# Reading a nanobody interface on a BrnT family toxin

The target is a BrnT family toxin from Jiella avicenniae, possibly a single domain of the full protein. The binder is a 112-residue nanobody (VHH), numbered sequentially along its chain rather than by an antibody scheme.

Target sequence: MRFEWDDAKASGNFEKHGVAFVDAAQIFAGPILRVRDERNAYGEERFRAVGSVRGLVLVVIFTRRVEAIRIISAWKAGRNDRRRYDQILADRIDR

Starting nanobody: EVQLVESGGGLVQAGGSLRLSCVASGIIVSSSPIAWYRQPPGNERDWVATIVSEIINYADSVKGRFTVSRDNAKNTLYLQMNSLEPEDTATYYCWDDWNEIWGQGTLVTVSS

Computed backbone of the complex, before any changes:
Amino acid sequence: MRFEWDDAKASGNFEKHGVAFVDAAQIFAGPILRVRDERNAYGEERFRAVGSVRGLVLVVIFTRRVEAIRIISAWKAGRNDRRRYDQILADRIDR
Amino acid sequence: EVQLVESGGGLVQAGGSLRLSCVASGIIVSSSPIAWYRQPPGNERDWVATIVSEIINYADSVKGRFTVSRDNAKNTLYLQMNSLEPEDTATYYCWDDWNEIWGQGTLVTVSS
Repeated sequence: MRFEWDDAKASGNFEKHGVAFVDAAQIFAGPILRVRDERNAYGEERFRAVGSVRGLVLVVIFTRRVEAIRIISAWKAGRNDRRRYDQILADRIDR
Repeated sequence: EVQLVESGGGLVQAGGSLRLSCVASGIIVSSSPIAWYRQPPGNERDWVATIVSEIINYADSVKGRFTVSRDNAKNTLYLQMNSLEPEDTATYYCWDDWNEIWGQGTLVTVSS
């Protein structure tokens, strides 16, 4: 499995949000909160991941490819996403 | 269908080493973000390490002492634990983040 993205989108995301996709990829190698984006049934399935890199909590929008994670956008987590992320890390994982 | 089975736990003295295995079936171990968690007796599960692609990250408490590796031919993830401390005593679990599957766990006891 590898990470991929459109270079133009990565540059635009950095200009808009201050988050490099190479840093966004790092959150996947740690605890994450992942939710499917099911609002629209068109096209490919999208996911929203909330995770941390060097103490900074990020939100990353991505799709799953056969052998890759394709990063679409990323930004610093807002209050609601950070709160949910902190709750997941604090809670016991029960069945 | 998808299954993770941990093994290699046991009793070890402080300062010792132990290697845990996580054997996957129903998935290819390199196709999912796979993590190690541990649950100390009477406590919550704590994140230990995650591997995805070529990225491996560790909790601060185990950095420099624990190493994750992967053997694709055996469809197995390893956790090499060195310089063990009594605080490392826990049941260690694999977690497949894509399929949201826990393994059954393997107990590690570190004695003084």

The site spans the target's N-terminus, a helical stretch (A25, Q26, F28), the following loop (A29 to I32) and strand residues including F3, R34, F62, R64 and I69. Every structure and outcome here comes from prediction, and none from the laboratory. Each mutant is built on the running best and compared with it.

## D97E

What is the predicted verdict on D97E, in CDR3?

Result: Detrimental. The binder's D97 rests against target I32 and holds target R34 by a salt bridge and a backbone hydrogen bond. Glutamate keeps the charge and adds a methylene, yet this mutant cannot be placed reliably on the target, so no new contacts explain the loss.

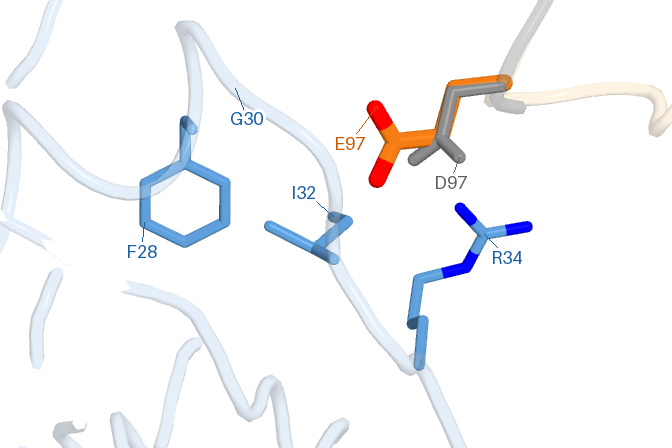
D97E laid onto the earlier design's pose near target F28, G30, I32 and R34, with the old side chain gray, the new one orange and target residues blue. Throughout, dashed lines are the polar contacts of just the one model drawn; the text follows the consensus of the predictions, so the two can differ.

## I55F

After I55F, in CDR2, does predicted binding go down?

Result: No, it goes up. The binder's I55 lies against target F3, A25, Q26 and A29, and phenylalanine keeps all but A29. Binder N57 also loses its hydrogen bond to the target's A29 backbone. The gain therefore does not come from extra partners; an aromatic ring may simply fit better beside target F3. F55 is carried forward.

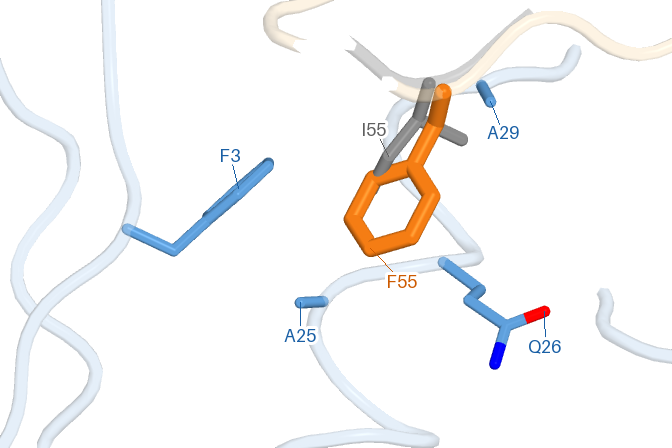
I55F with target F3, A25, Q26 and A29.

## D97E with F55 in place

Is D97E now predicted to give a poorer binder than the running best?

Result: No, a much better one. Binder E97 keeps the aspartate's contacts with target I32 and R34. Binder P33 gains contact with target M1 and binder W98 with target F28, while binder S30 loses its backbone bond to M1. The same replacement did badly beside I55, so its value depends on context, perhaps because F55 steadies a pose that suits the longer acid. E97 is kept.

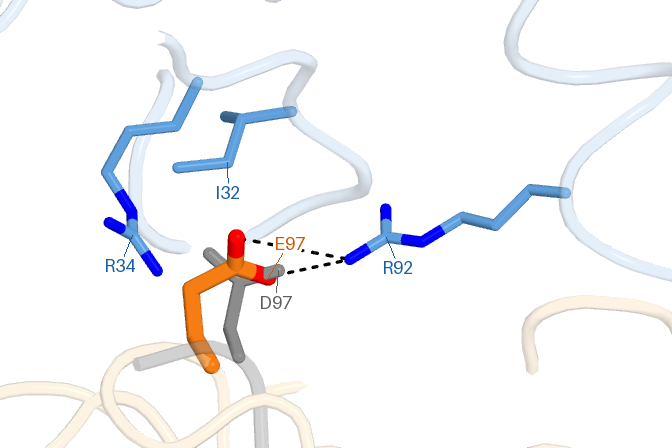
D97E with target I32, R34 and R92.

## N57V

Is the N57V mutant, altered in CDR2, a stronger or weaker binder in the prediction?

Result: Far weaker. The binder's N57 sits against target A29, and with valine no dependable pose emerges. A branched, nonpolar side chain may suit this spot or the binder's own loop poorly, but the contacts cannot tell us.

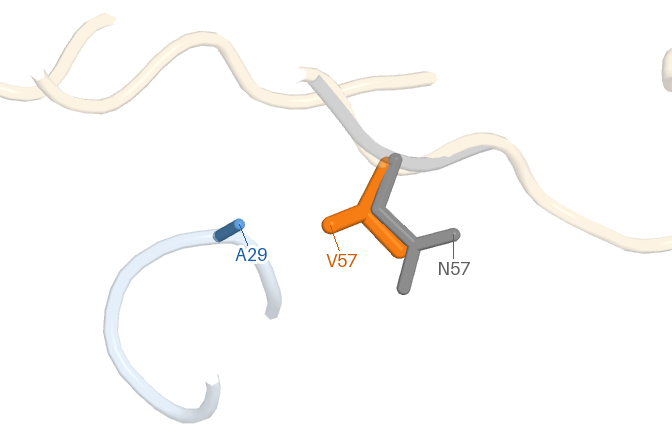
N57V laid onto the earlier design's pose, beside target A29.

## S31D, P33I and E100Y

Do S31D and P33I in CDR1, with E100Y in CDR3, weaken or strengthen the modelled association?

Result: They strengthen it. Binder S31 only grazes target M1, whereas D31 hydrogen-bonds to the M1 backbone and uses its own backbone to bond to target R64, although it lies against the like-charged target E67. Binder position 33 moves its contact from target M1 to F28, a natural partner for isoleucine. Binder Y100 replaces a salt bridge to target R34 with a hydrogen bond to that residue's backbone.

Elsewhere, binder S30 regains its bond to target M1, binder W98 trades target F28 and I69 for F47, and binder E97 loses its salt bridge to target R34, pairing with target R92 instead. No single replacement can take the credit, and all three are kept.

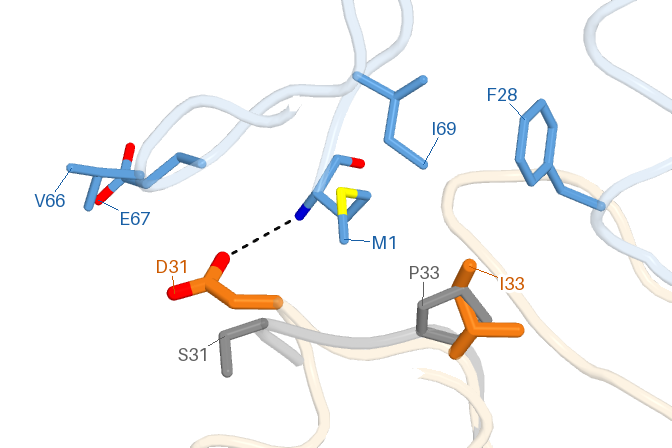
S31D and P33I with target M1, F28, V66, E67 and I69.

## D31E, S32R and I33F

Is a gain, a loss or no change predicted from D31E, S32R and I33F in CDR1?

Result: A large loss. Binder E31 gives up the hydrogen bond to target M1 and stays near the negative target E67. Binder S32 hardly reaches target M1 and R64, but R32 puts a positive charge against R64. Binder F33 extends its packing from target F28 to M1, I32 and I69. Repulsion and the lost bond plausibly outweigh that packing, though the effects cannot be separated.

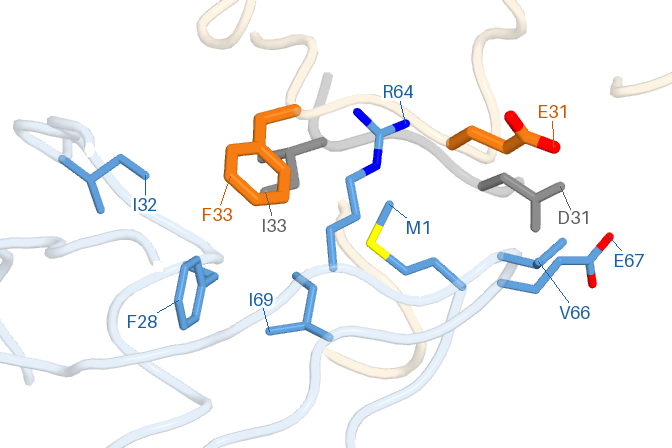
D31E and I33F with target M1, F28, I32, R64, V66, E67 and I69.

## S53G and F55R

What is the predicted verdict on S53G with F55R?

Result: Strongly detrimental. Binder S53 bonds to the target's M1 backbone and touches target F3, while binder F55 covers target F3, A25 and Q26. The mutant has no trustworthy pose. Glycine removes a side chain and arginine brings charge to a largely nonpolar patch, so either could be responsible.

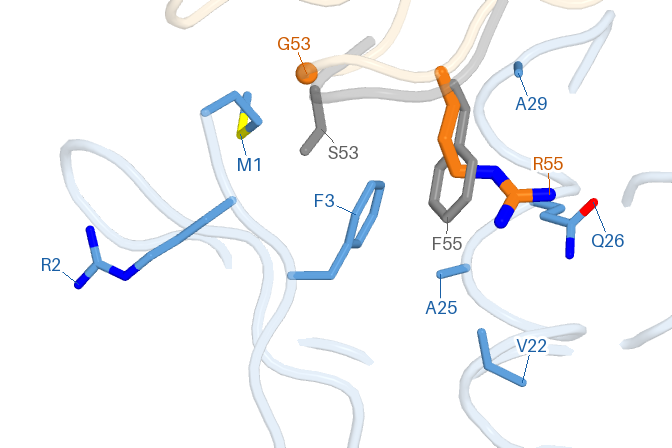
F55R and S53G laid onto the earlier design's pose, with target M1, R2, F3, V22, A25, Q26 and A29.

## E97M

After E97M, is binding expected to go down?

Result: Yes, it goes down. Binder M97 keeps target I32 and the backbone bond to target R34, and adds packing with target F28, R34 and F62. However, it cannot form the salt bridge to target R92, and binder D31 loses its bonds to target M1 and R64. The added nonpolar contact apparently does not repay those polar losses.

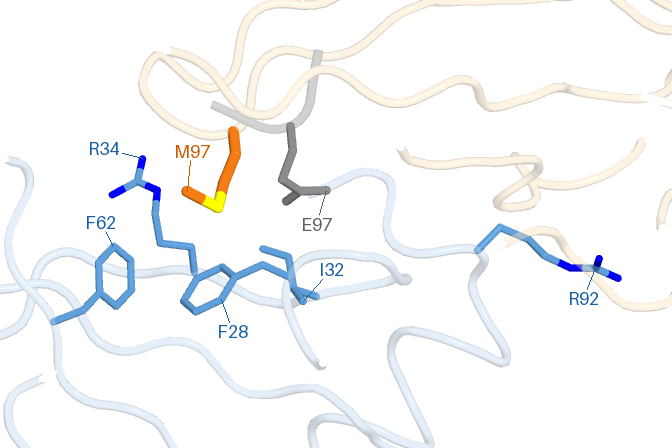
E97M with target F28, I32, R34, F62 and R92.

## V52L and N57F

Is the V52L and N57F mutant predicted to be a poorer binder than the running best?

Result: Yes, far poorer. Binder V52 nestles among target F3, F28 and A29, and binder N57 also meets A29. With both enlarged, the binder's placement becomes uncertain. Crowding around target A29 is a possible cause.

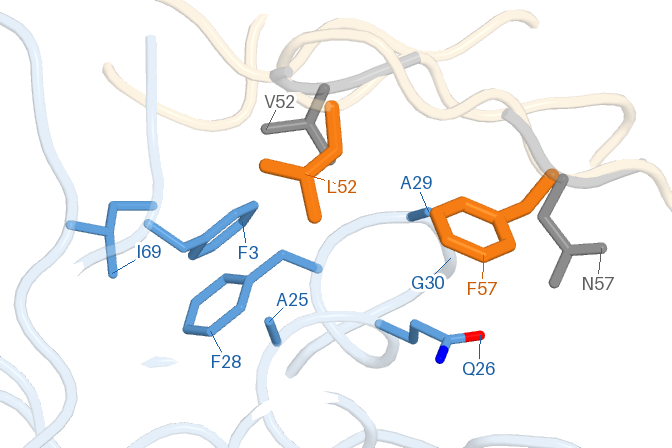
V52L and N57F laid onto the earlier design's pose, with target F3, A25, Q26, F28, A29, G30 and I69.

## S53A

Is S53A modelled as a stronger or weaker binder?

Result: Neither, about on par. Alanine loses the binder serine's hydrogen bond to the target's M1 backbone but rests against target M1 and F3. The hydroxyl seems dispensable. The running best retains S53.

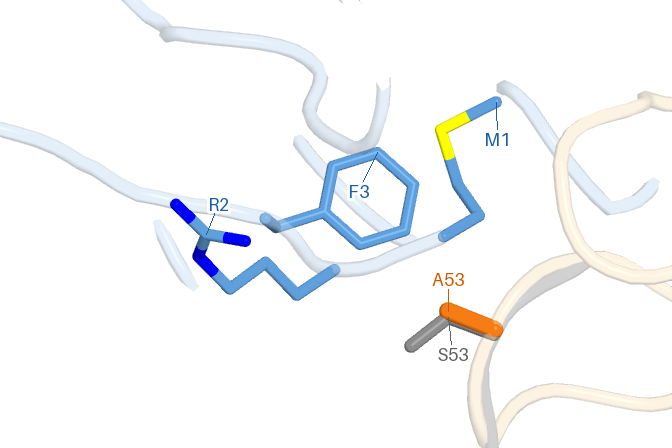
S53A with target M1, R2 and F3.

## S53L

Does S53L weaken or strengthen the predicted association?

Result: It weakens it greatly. Where the binder's serine fits against target M1 and F3, leucine leaves no convincing pose. Since alanine also lacks the hydroxyl and is tolerated, bulk is the likelier problem.

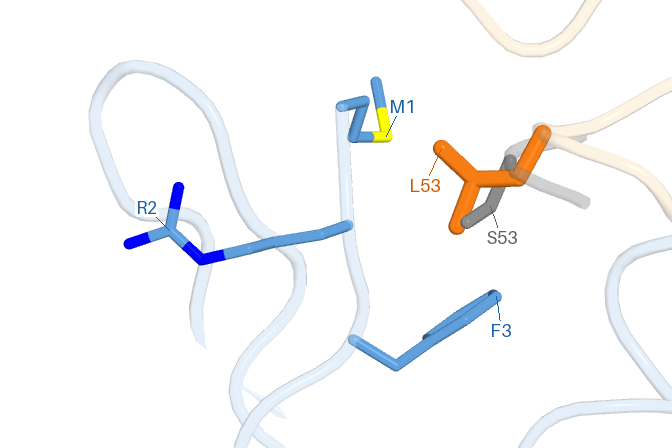
S53L with target M1, R2 and F3.

## S53R

Gain, loss or no change in predicted binding from S53R?

Result: A large loss. Binder R53 lies against target M1 and R2, giving up the serine's hydrogen bond and its contact with target F3. Binder F55 also loses target A25. This suggests that a long side chain disturbs CDR2's fit, and a positive neighbor in target R2 is unlikely to help.

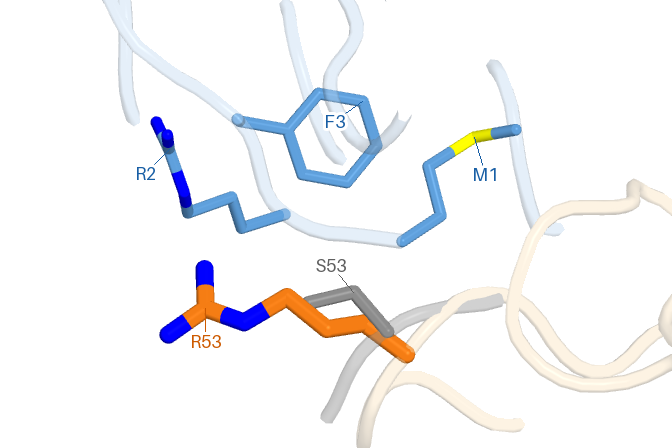
S53R with target M1, R2 and F3.

## V52L, W98Q and Y100W

What is the predicted verdict on V52L, W98Q and Y100W together?

Result: Strongly detrimental. In the running best, binder W98 spreads over target R34, F47, F62 and R64, binder Y100 bonds to the R34 backbone, and binder V52 meets target F3, F28 and A29. The mutant finds no reliable position. Losing tryptophan's broad ring is a plausible cause, but the other replacements may contribute.

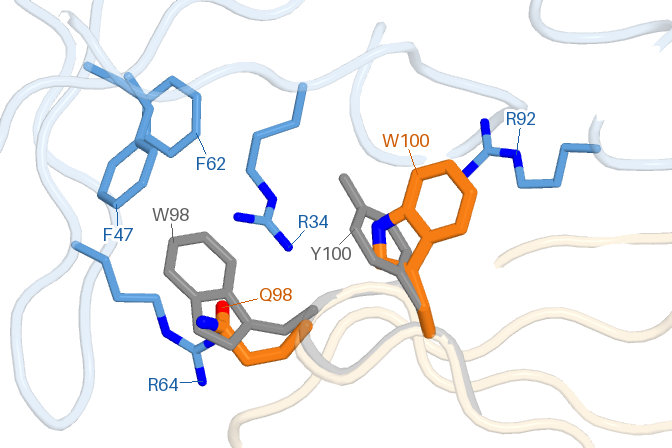
Y100W and W98Q laid onto the earlier design's pose, with target R34, F47, F62, R64 and R92.

## E97I

After E97I, does modelled binding go down?

Result: Yes, sharply. Binder I97 keeps target I32 and the backbone bond to target R34 but loses the salt bridge to target R92. Binder D31 again loses its bonds to target M1 and R64, and binder S53 leaves target F3. New contacts from binder I33 and W98 to target I69, and from binder N57 to the target's A29 backbone, do not compensate. As with methionine, the missing acid probably matters, and isoleucine adds less packing in return.

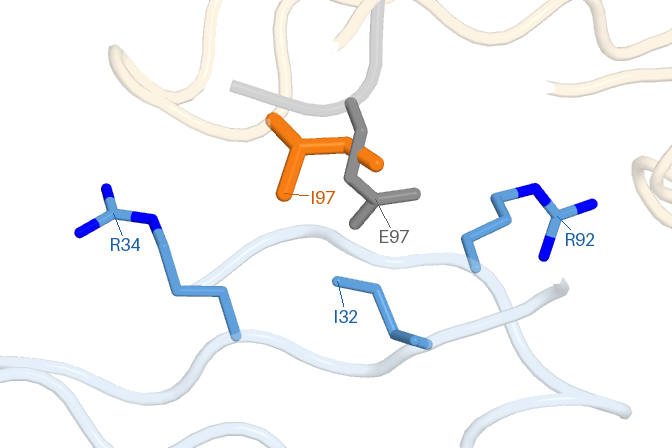
E97I with target I32, R34 and R92.

## N57F and Y100K

Is the N57F and Y100K mutant expected to be a poorer binder than the running best?

Result: Yes, much poorer. Binder N57 touches target A29 and binder Y100 bonds to the target's R34 backbone, but the mutant's pose is too uncertain to read. Lysine could be repelled by R34. N57F also appears in another mutant that does badly, so neither replacement can be singled out.

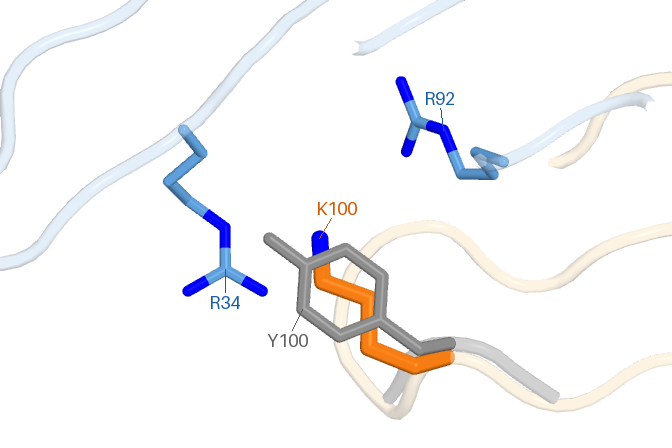
Y100K laid onto the earlier design's pose, with target R34 and R92.

## F55S and W98F

Do F55S and W98F give a stronger or weaker binder in the prediction?

Result: Far weaker, with no dependable pose. Serine removes the binder's ring from target F3, A25 and Q26, while phenylalanine shrinks the one spanning target R34, F47, F62 and R64. Reduced coverage at either patch, or both, could explain it.

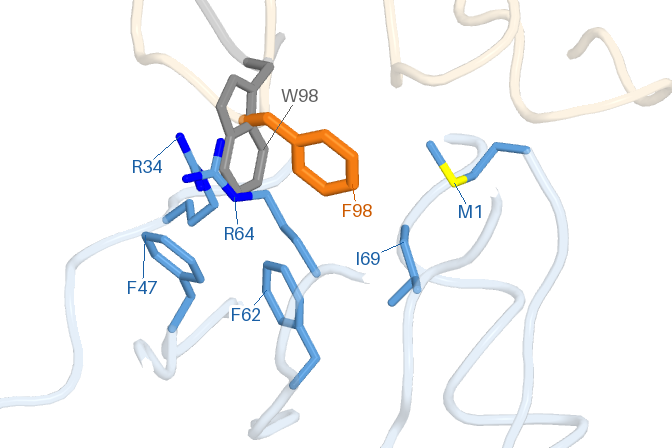
W98F with target M1, R34, F47, F62, R64 and I69.

## I33V

Does I33V weaken or strengthen the computed association?

Result: It weakens it. Binder I33 sits against target F28, whereas the shorter valine only brushes target F28 and I69. Binder D31 also loses its hydrogen bond to target M1. Isoleucine's extra carbon may help seat CDR1.

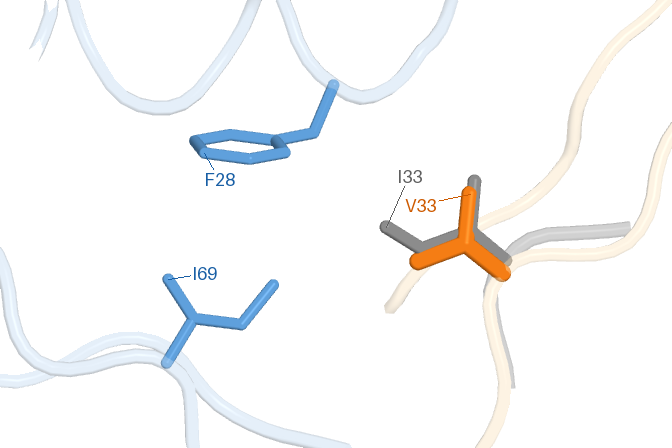
I33V with target F28 and I69.

## I34L and S53A

Is a gain, a loss or no change predicted from I34L in CDR1 with S53A?

Result: A gain. Binder position 34 has no lasting target contact before or after. Binder A53 keeps target F3 and drops the bond to target M1. Binder W102 gains target R92, while binder I33 loses target F28. Because S53A alone is neutral, the benefit probably involves L34, perhaps through packing within the nanobody, although the contacts do not explain it. Both replacements are kept.

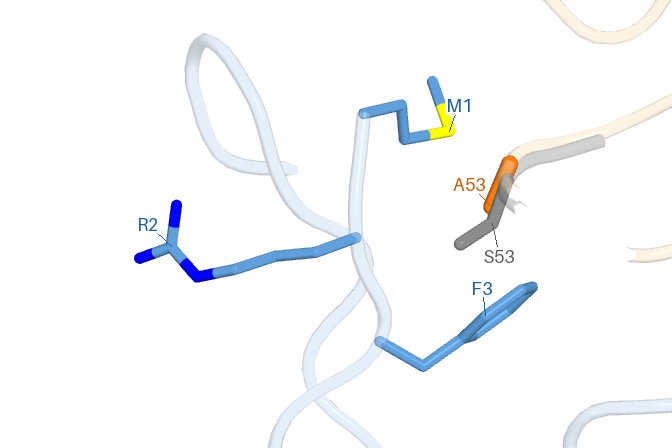
S53A with target M1, R2 and F3.

## The overall best

The best design carries S31D, P33I, I34L, S53A, I55F, D97E and E100Y. It is predicted to bind far better than the starting nanobody, and its interface is modelled with confidence.

Final sequence: EVQLVESGGGLVQAGGSLRLSCVASGIIVSDSILAWYRQPPGNERDWVATIVAEFINYADSVKGRFTVSRDNAKNTLYLQMNSLEPEDTATYYCWDEWNYIWGQGTLVTVSS

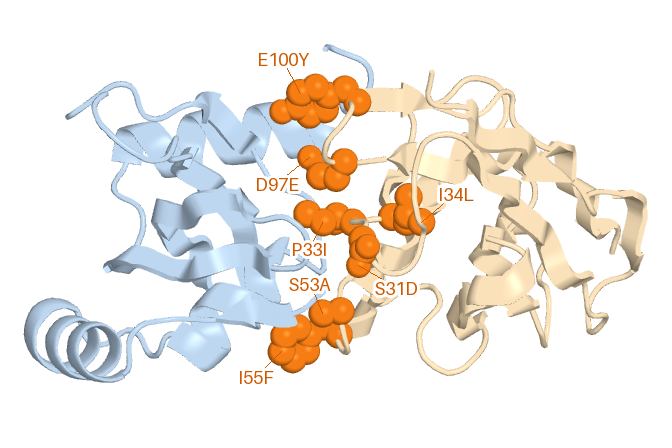
The whole final complex, with the target pale blue, the binder pale orange and side chains that differ from the start as orange spheres.

## What this target wants from a binder

Around target F3 and A25 to A29, the predictions favor a close, mostly nonpolar fit from CDR2: V52, a small serine or alanine at 53, an aromatic ring at 55, and N57 left in place. The binder's T50 and W47 extend this surface over target A29, G30 and P31.

In CDR3, they favor W98 across target R34, F47, F62 and R64, with Y100 at the R34 backbone. Once F55 is present, glutamate is preferred at 97, where it touches target I32 and pairs with target R92. Binder Y37, W95 and W102 also meet R92, and binder R45 meets target I93.

In CDR1, the favored design bonds to target M1 through S30 and D31, with D31 also reaching target R64. Isoleucine does better than valine at binder position 33, and L34 may help indirectly.

The predictions argue against bulk at binder position 53, valine at 57 and nonpolar replacements for E97. Less firmly, because these changes come in combinations, they disfavor enlarging 52 or 57, giving up the rings of F55 and W98, and placing positive charge beside the target's arginines. More contacts alone do not ensure better predicted binding, and a replacement that does badly in one background can do well in another.